# A nanobody against ribosome-binding factor A

This site on ribosome-binding factor A from Lentisphaerota poses a mixed chemical problem. A helical face rich in charged side chains, arginines among them, lies beside a largely hydrophobic loop. A binder has to compensate the charges it shields from water while also covering nonpolar surface.

All structures and binding effects described here are predictions, and none has been measured.

Target sequence: MAFAPDRIARVNEILKREIAAILEKENISRENTLISITKVQCSSCLKNATVYVSVYGGGPDAEDEVIQLLESKRALIQKRIAKTIVLKYTPVLRFTADRNLEEGDRVLNILRELEEEK

Starting nanobody: QVKLEESGGGLVQAGGSLRLSCAASGSTLSILFTGWFRQAPGKEREFVADIVGKTGRTYYADSVKGRFTIYRDNYKNTVYLQMNSLKPEDTAVYYCNADDWPAGQDYWGQGTQVTVSS

Predicted structure:
């Protein structure tokens, strides 16, 4: 059954926040690496969700290693989502890199601006 | 049936603040989410903020996080959106939405115009 776009958008934002919180609470991280959940896109039936991940720092292999780490934790993350969110089905998650360079540039510009204001 | 009445929109200069109100009446006990969407001219309606009735947990679109705050007054059965540091890109018709998830039914207000001038 396909859900209305507004309901899917609501669920996307809920999942984005809750997944980010789970990563922090479960200490799912990589040394010298900033892991950010930038976007979630659920399927129209809400049974699957693509989680877009931005990786900053950590060297040339960091992005692939973060994606592998998150995939290895999929079951744990899905279990925590099921406890937190009242959904009929917990979406099956798939993690992918967010290749939006504009978002990365924004983060760097904000950090630079904060440093200059000191 | 649930009826939603929005108020609080208007014209404001950039950097200013507005508080939107969404007063609910009718059979509201089953409502799980109450929140705000907005639609700018020529754009699709987008999620802004949400509050969960049972837990009070809040969710925000990235574009408004840190500037907007959603909260509920249980005595008045009203949800508020406090909008600070307003930007011209916040200009839109703002819609209140109450979602009877998982029953699959939701309710919309009539919309209130917010215009932010530079």
């Amino acid at each position: 059954m396909a859900f209305a776009p507004d309901r899917i958008a609501r669920v996307n934002e809920i999942l984005k926040r809750e997944i980010a919180a789970i990563l922090e609470k479960e200490n799912i991280s990589r040394e010298n690496t900033l892991i950010s959940i930038t976007k979630v896109q659920c399927s129209s039936c809400l049974k699957n969700a693509t989680v877009y991940v931005s990786v900053y720092g950590g060297g040339p292999d960091a992005e692939d290693e973060v994606i592998q780490l998150l995939e290895s934790k999929r079951a744990l993350i899905q279990k925590r989502i099921a406890k937190t969110i009242v959904l009929k089905y917990t979406p099956v998650l798939r993690f992918t890199a967010d290749r939006n360079l504009e978002e990365g540039d924004r983060v760097l510009n904000i950090l630079r601006e904060l440093e200059e204001e000191k | 049936q649930v009826k939603l009445e929005e108020s609080g929109g208007g014209l404001v200069q950039a950097g200013g603040s507005l508080r939107l109100s969404c007063a609910a009446s009718g059979s509201t006990l089953s409502i799980l989410f109450t929140g705000w969407f907005r639609q700018a001219p020529g754009k699709e309606r987008e999620f802004v903020a949400d509050i969960v009735g049972k837990t009070g947990r809040t969710y925000y679109a990235d574009s408004v996080k840190g500037r907007f705050t959603i909260y509920r007054d249980n005595y008045k059965n009203t949800v508020y959106l406090q909008m600070n540091s307003l930007k011209p890109e916040d200009t839109a018709v703002y819609y209140c939405n109450a979602d009877d998830w998982p029953a699959g039914q939701d309710y919309w207000g009539q919309g209130t115009q917010v215009t932010v001038s530079s």

Residues are numbered sequentially along each chain, without an antibody numbering scheme. Every mutation is in the nanobody, and each design is compared with the parent sequence, the best one so far.

At the start, the nanobody's Asp50, Asn97 and Asp99 converge on target Arg10, with framework Phe37 and Phe47 alongside. CDR2 lies against target Ile14, Arg17 and Glu18, while Trp101 of CDR3 reaches the hydrophobic loop.

## Tyr59Phe

Tyr59Phe, in CDR2, is predicted to impair binding severely. The tyrosine rests against target Ile14, Arg17 and Glu18 and hydrogen-bonds to the glutamate. Phenylalanine lacks only the hydroxyl, yet no reliable complex emerges, suggesting that this bond helps anchor CDR2.

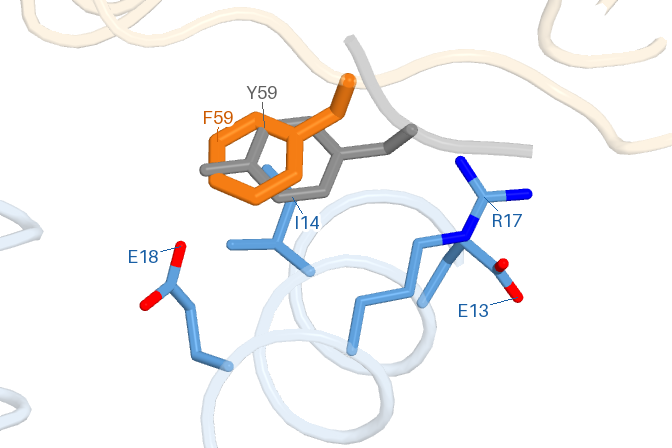
Tyr59Phe near target Ile14, Arg17 and Glu18, with the old side chain gray, the new one orange and target residues blue. Throughout, dashed lines are the polar contacts of just the one model drawn; a bond that most other predictions lack is treated as absent in the text.

## Leu32Asn, Phe33Tyr and Gly104Asp

With Leu32Asn and Phe33Tyr in CDR1 and Gly104Asp in CDR3, computed binding goes up. Asn32 sits against target Val86, which leucine only grazed. Tyr33 keeps the ring contacts with target Arg10 and Ile14 and hydrogen-bonds to the Val86 backbone, while Trp101 loses its own bond there. Asp104 replaces a backbone hydrogen bond to target Arg7 with a salt bridge. Any of these could contribute, and all three mutations enter the parent sequence.

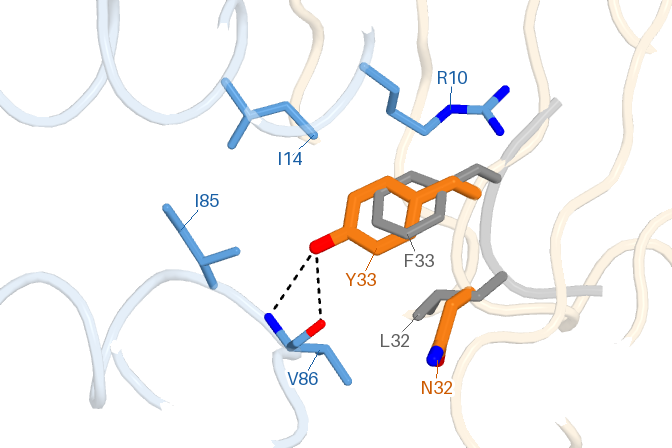
Phe33Tyr and Leu32Asn beside target Arg10, Ile14 and Val86.

## Tyr59Gly, Asn97Pro and Trp101Leu

Combining Tyr59Gly, Asn97Pro and Trp101Leu has a strongly negative predicted effect. Glycine removes the ring and hydroxyl facing target Glu18, proline removes the amide bonded to target Arg10, and leucine offers less surface to target Val11, Val86 and Leu87. No dependable pose remains to separate these losses.

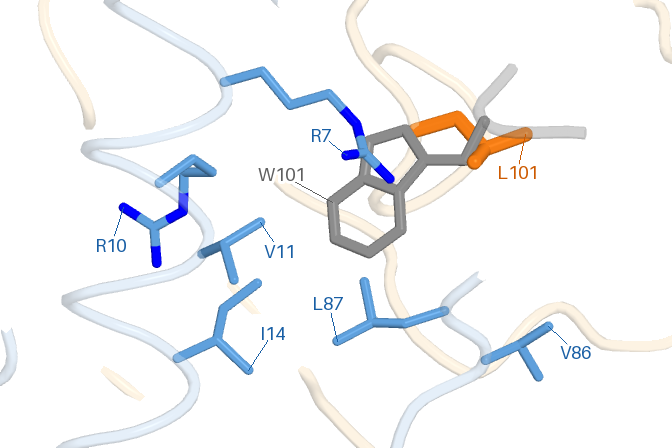
Trp101Leu among target Arg7, Val11, Val86 and Leu87.

## Asn32Phe, Tyr59Pro and Asp100Leu

The design with Asn32Phe, Tyr59Pro and Asp100Leu is expected to be a much weaker binder, and its placement is uncertain. Phenylalanine adds bulk beside target Val86, while Asp100 only brushes target Arg7. Proline is the likeliest culprit, since it too cannot supply the tyrosine's bond to target Glu18.

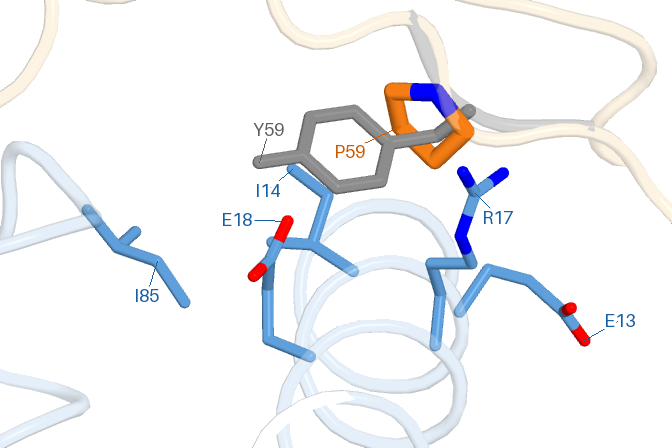
Tyr59Pro laid onto the parent's pose, near target Ile14, Arg17 and Glu18.

## Asn32Asp, Asp50Glu and Thr58Pro

Predicted binding is sharply reduced by Asn32Asp, Asp50Glu and Thr58Pro, with no convincing complex. These put a charge beside the nonpolar target Val86, lengthen the acid paired with target Arg10, and constrain the CDR2 backbone near target Arg17. Each is a plausible cost.

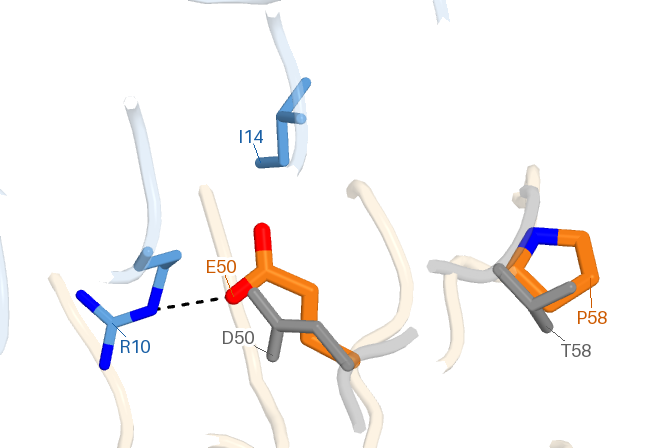
Asp50Glu and Thr58Pro with target Arg10 and Ile14.

## Asp104Val

Asp104Val alone sends computed binding far down. Valine cannot form the salt bridge to target Arg7, and the nanobody no longer docks reliably. Because the starting glycine manages without that bridge, the branched hydrophobic side chain may also suit this stretch of CDR3 poorly.

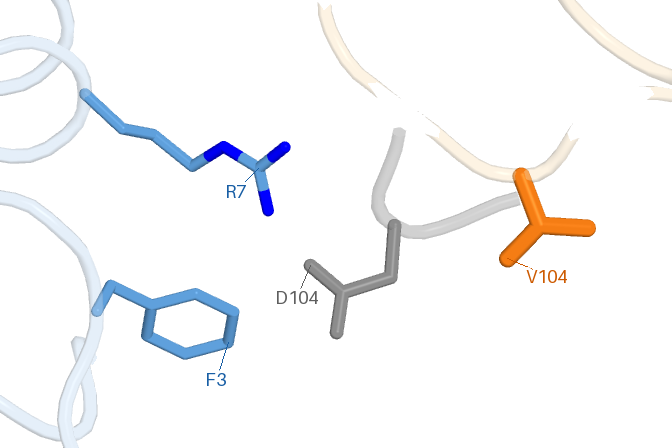
Asp104Val laid onto the parent's pose, beside target Phe3 and Arg7.

## Tyr33Ala, Asp50Glu and Asp100Phe

Together, Tyr33Ala, Asp50Glu and Asp100Phe are predicted to impair binding heavily. Alanine gives up the ring against target Arg10 and Ile14 and the bond to the Val86 backbone. The longer acid and a new ring near target Arg7 may add strain, but the pose is too uncertain to tell.

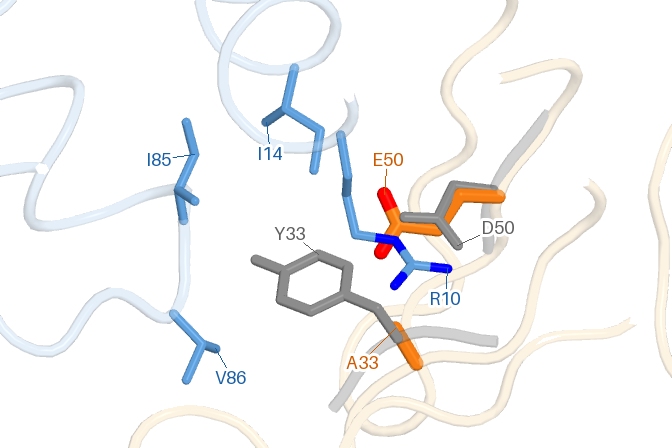
Asp50Glu and Tyr33Ala laid onto the parent's pose, near target Arg10, Ile14 and Val86.

## Tyr33Met, Asn97Trp and Trp101Asp

For Tyr33Met, Asn97Trp and Trp101Asp, the predicted effect is strongly negative. Methionine lacks the hydroxyl for the target's Val86 backbone, tryptophan may crowd target Arg10, and aspartate puts a charge where a ring covered target Val11 and Leu87. No credible binding mode results.

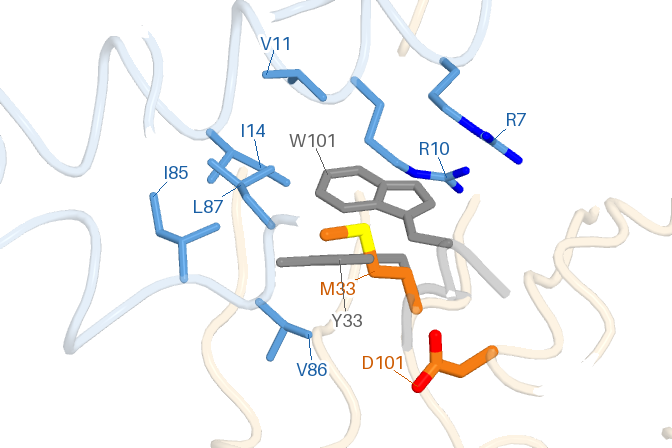
Trp101Asp and Tyr33Met laid onto the parent's pose, near target Arg10, Val11, Val86 and Leu87.

## Asn32Ala, Asp50Val and Asp99Glu

Computed binding goes down with Asn32Ala, Asp50Val and Asp99Glu. Ala32 lets go of target Val86, and Val50 touches target Arg10 and Ile14 but forfeits the salt bridge. Glu99 still pairs with target Arg7 and Arg10. New bridges elsewhere, including Asp104 to target Lys88, apparently do not make up for the losses.

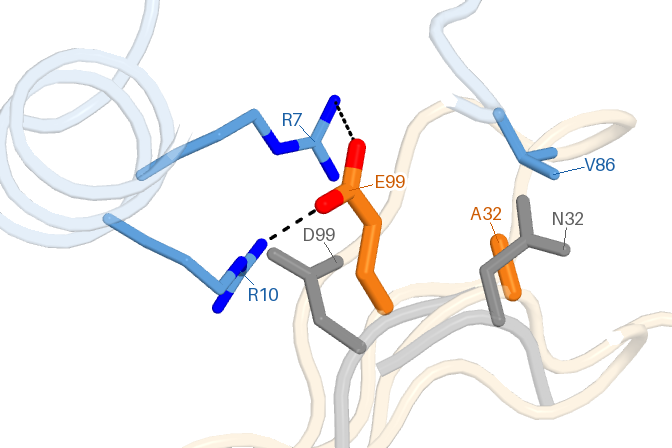
Asp99Glu and Asn32Ala with target Arg7, Arg10 and Val86.

## Thr58Ser, Asp99Ser and Trp101Asp

Thr58Ser, Asp99Ser and Trp101Asp give what is expected to be a far weaker binder. Position 58 stays marginal. Ser99 retains just a hydrogen bond to target Arg10, while Asp101 takes over the salt bridges to Arg7 and Arg10 and abandons target Val11, Val86 and Leu87. Relocating the charge seems a poor trade for that hydrophobic cover.

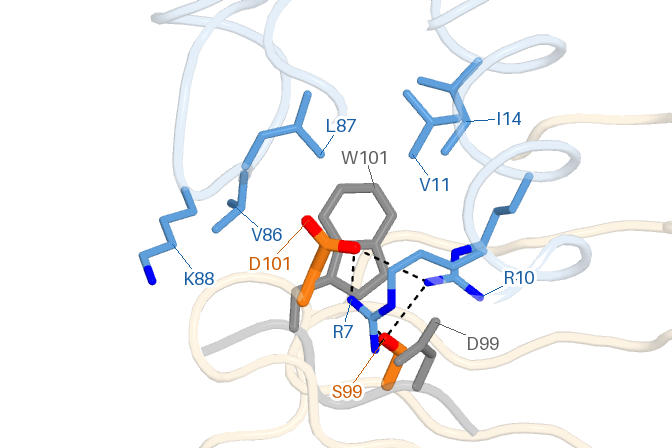
Trp101Asp and Asp99Ser near target Arg7, Arg10, Val11 and Leu87.

## Tyr33Thr, Arg57Lys and Asp99Asn

Predicted binding is greatly reduced with Tyr33Thr, Arg57Lys and Asp99Asn, and no pose can be trusted. Threonine is probably too short to reach the target's Val86 backbone, and asparagine removes the charge facing target Arg7 and Arg10. Lysine keeps the charge opposite target Glu18 but changes its geometry.

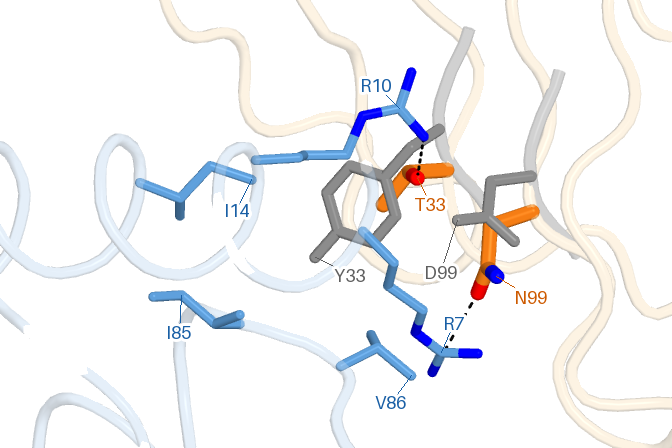
Tyr33Thr and Asp99Asn beside target Arg7, Arg10 and Val86.

## Trp101Phe

Trp101Phe, in CDR3, is predicted to improve binding. The smaller ring keeps target Arg7, Val11 and Leu87 while releasing Arg10 and Val86, and Thr58 regains a backbone hydrogen bond to target Arg17. A compact, nonpolar aromatic perhaps lets the whole interface settle better. Phe101 joins the parent sequence.

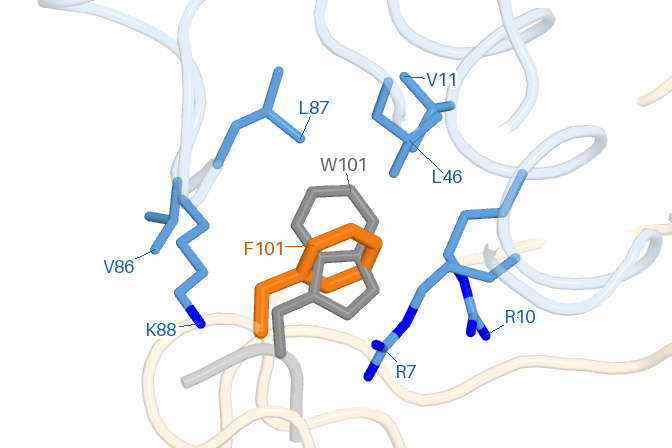
Trp101Phe among target Arg7, Val11, Val86 and Leu87.

## Asn32Gln, Val52Leu and Gly53Trp

The predicted effect of Asn32Gln, Val52Leu and Gly53Trp is positive. Gln32 stays against target Val86, and in CDR2 the longer Leu52 now reaches it too, whereas Trp53 finds no lasting partner. Asn97 gains a backbone hydrogen bond to target Arg10 and Asp104 bridges to target Lys88, although Tyr33 leaves Arg10. Fuller burial of Val86 may explain the gain, but no mutation is isolated. All three are carried forward.

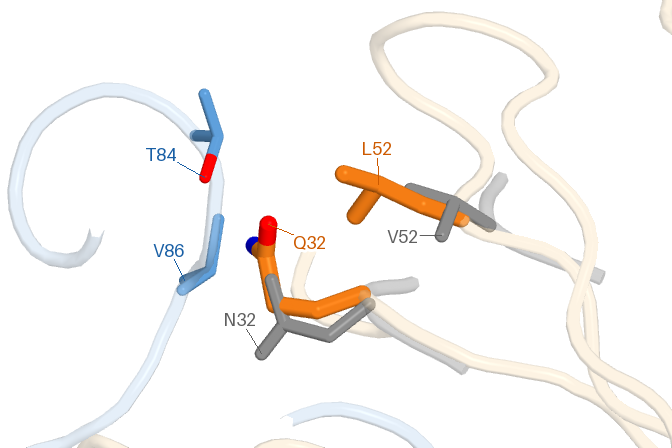
Asn32Gln and Val52Leu beside target Thr84 and Val86.

## Asp50Glu

With Asp50Glu by itself, computed binding goes down steeply. Glutamate preserves the salt bridge to target Arg10, yet Asn97 loses its backbone bond to that arginine and Asp104 loses target Lys88. The extra methylene probably shifts a closely fitted network, which may also have hurt the earlier designs carrying it.

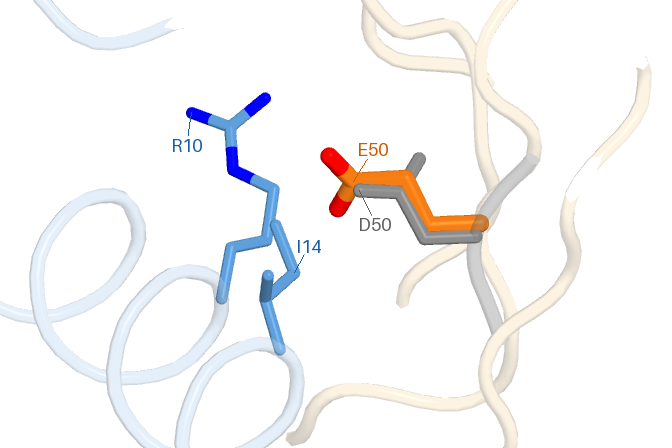
Asp50Glu with target Arg10 and Ile14.

## Gly35Ser, Asn97Trp and Asp100Pro

Gly35Ser, Asn97Trp and Asp100Pro are predicted to impair binding badly, leaving no well-defined complex. Gly35 and Asn97 both border target Arg10, so larger residues may crowd it, and the asparagine's side-chain hydrogen bond is forfeited. Proline could also distort CDR3.

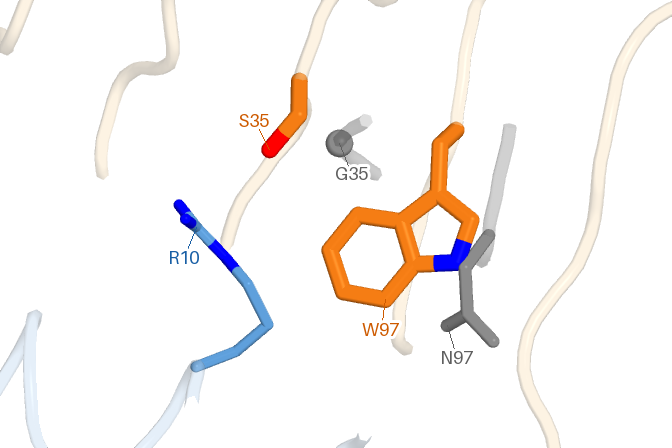
Asn97Trp and Gly35Ser around target Arg10.

## Asp50Tyr, Arg57Lys and Asp104Pro

A much weaker binder is expected from Asp50Tyr, Arg57Lys and Asp104Pro. The acids paired with target Arg10 and Lys88 both disappear, and lysine may not reproduce the arginine's fit against target Arg17 and Glu18. Without a reliable pose, these remain guesses.

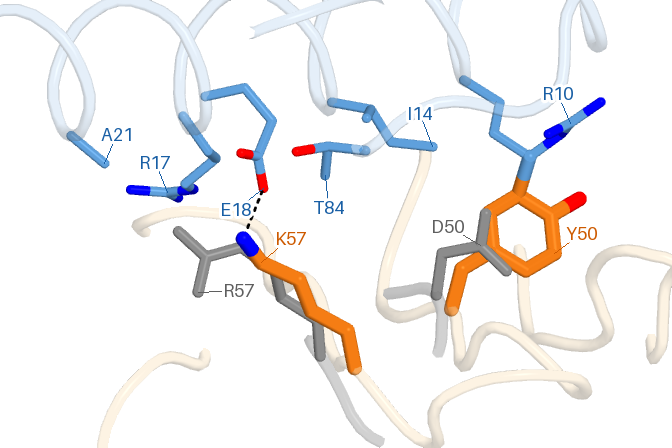
Arg57Lys and Asp50Tyr near target Arg10, Arg17 and Glu18.

## Leu52Ile, Phe101Tyr and Asp104Tyr

Predicted binding is greatly reduced by Leu52Ile, Phe101Tyr and Asp104Tyr. Ile52 slips off target Val86, and Tyr101 leaves target Val11 and Leu87 to merely skim Lys88, perhaps because its hydroxyl resists burial. Tyr104 lies against target Phe3 and Lys88 without a salt bridge. Asp99 also loses its bridge to target Arg10, suggesting that CDR3 has shifted.

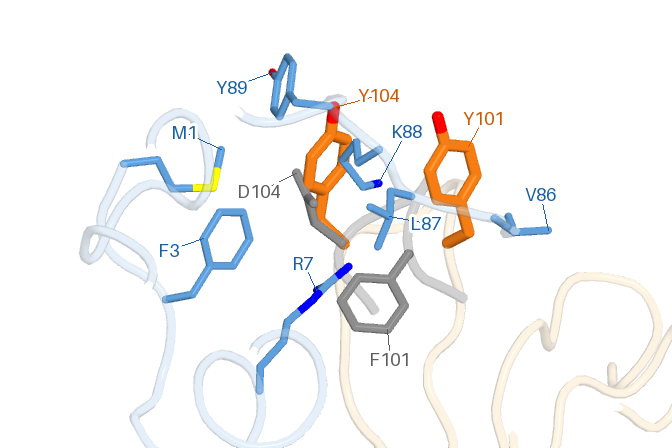
Phe101Tyr and Asp104Tyr near target Phe3, Arg7, Leu87 and Lys88.

## What this target wants from a binder

The best design carries Leu32Gln, Phe33Tyr, Val52Leu, Gly53Trp, Trp101Phe and Gly104Asp. Its predicted binding is far stronger than the start's, with a confidently modelled interface.

Final nanobody: QVKLEESGGGLVQAGGSLRLSCAASGSTLSIQYTGWFRQAPGKEREFVADILWKTGRTYYADSVKGRFTIYRDNYKNTVYLQMNSLKPEDTAVYYCNADDFPADQDYWGQGTQVTVSS

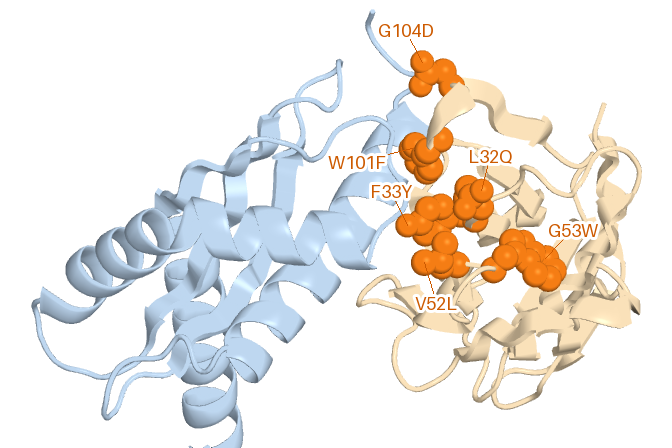
The final complex, with the target pale blue, the nanobody pale orange and side chains that differ from the start as orange spheres.

The predictions favor a closely fitted polar cradle for target Arg10, made of Asp50, Asn97 and Asp99, the last also pairing with target Arg7. Target Glu18 is met by Arg57 and the hydroxyl of Tyr59, and target Lys88 by Asp104. The framework's Arg45 and Asp62, never varied, pair with target Asp6 and Lys16.

On the hydrophobic side, they favor Phe101 against target Val11 and Leu87, with Gln32, Leu52 and Tyr33 around target Val86, the tyrosine bonding to its backbone.

The clearest things to avoid, each tested alone, are removing the hydroxyl at 59, lengthening the acid at 50 and placing valine at 104. Prolines at the positions tried, bulk at 97, loss of the ring at 33 and polar groups such as aspartate's or tyrosine's at 101 also look unfavorable, though only from combined mutations. In these models, side-chain length and hydrogen-bond geometry matter alongside charge.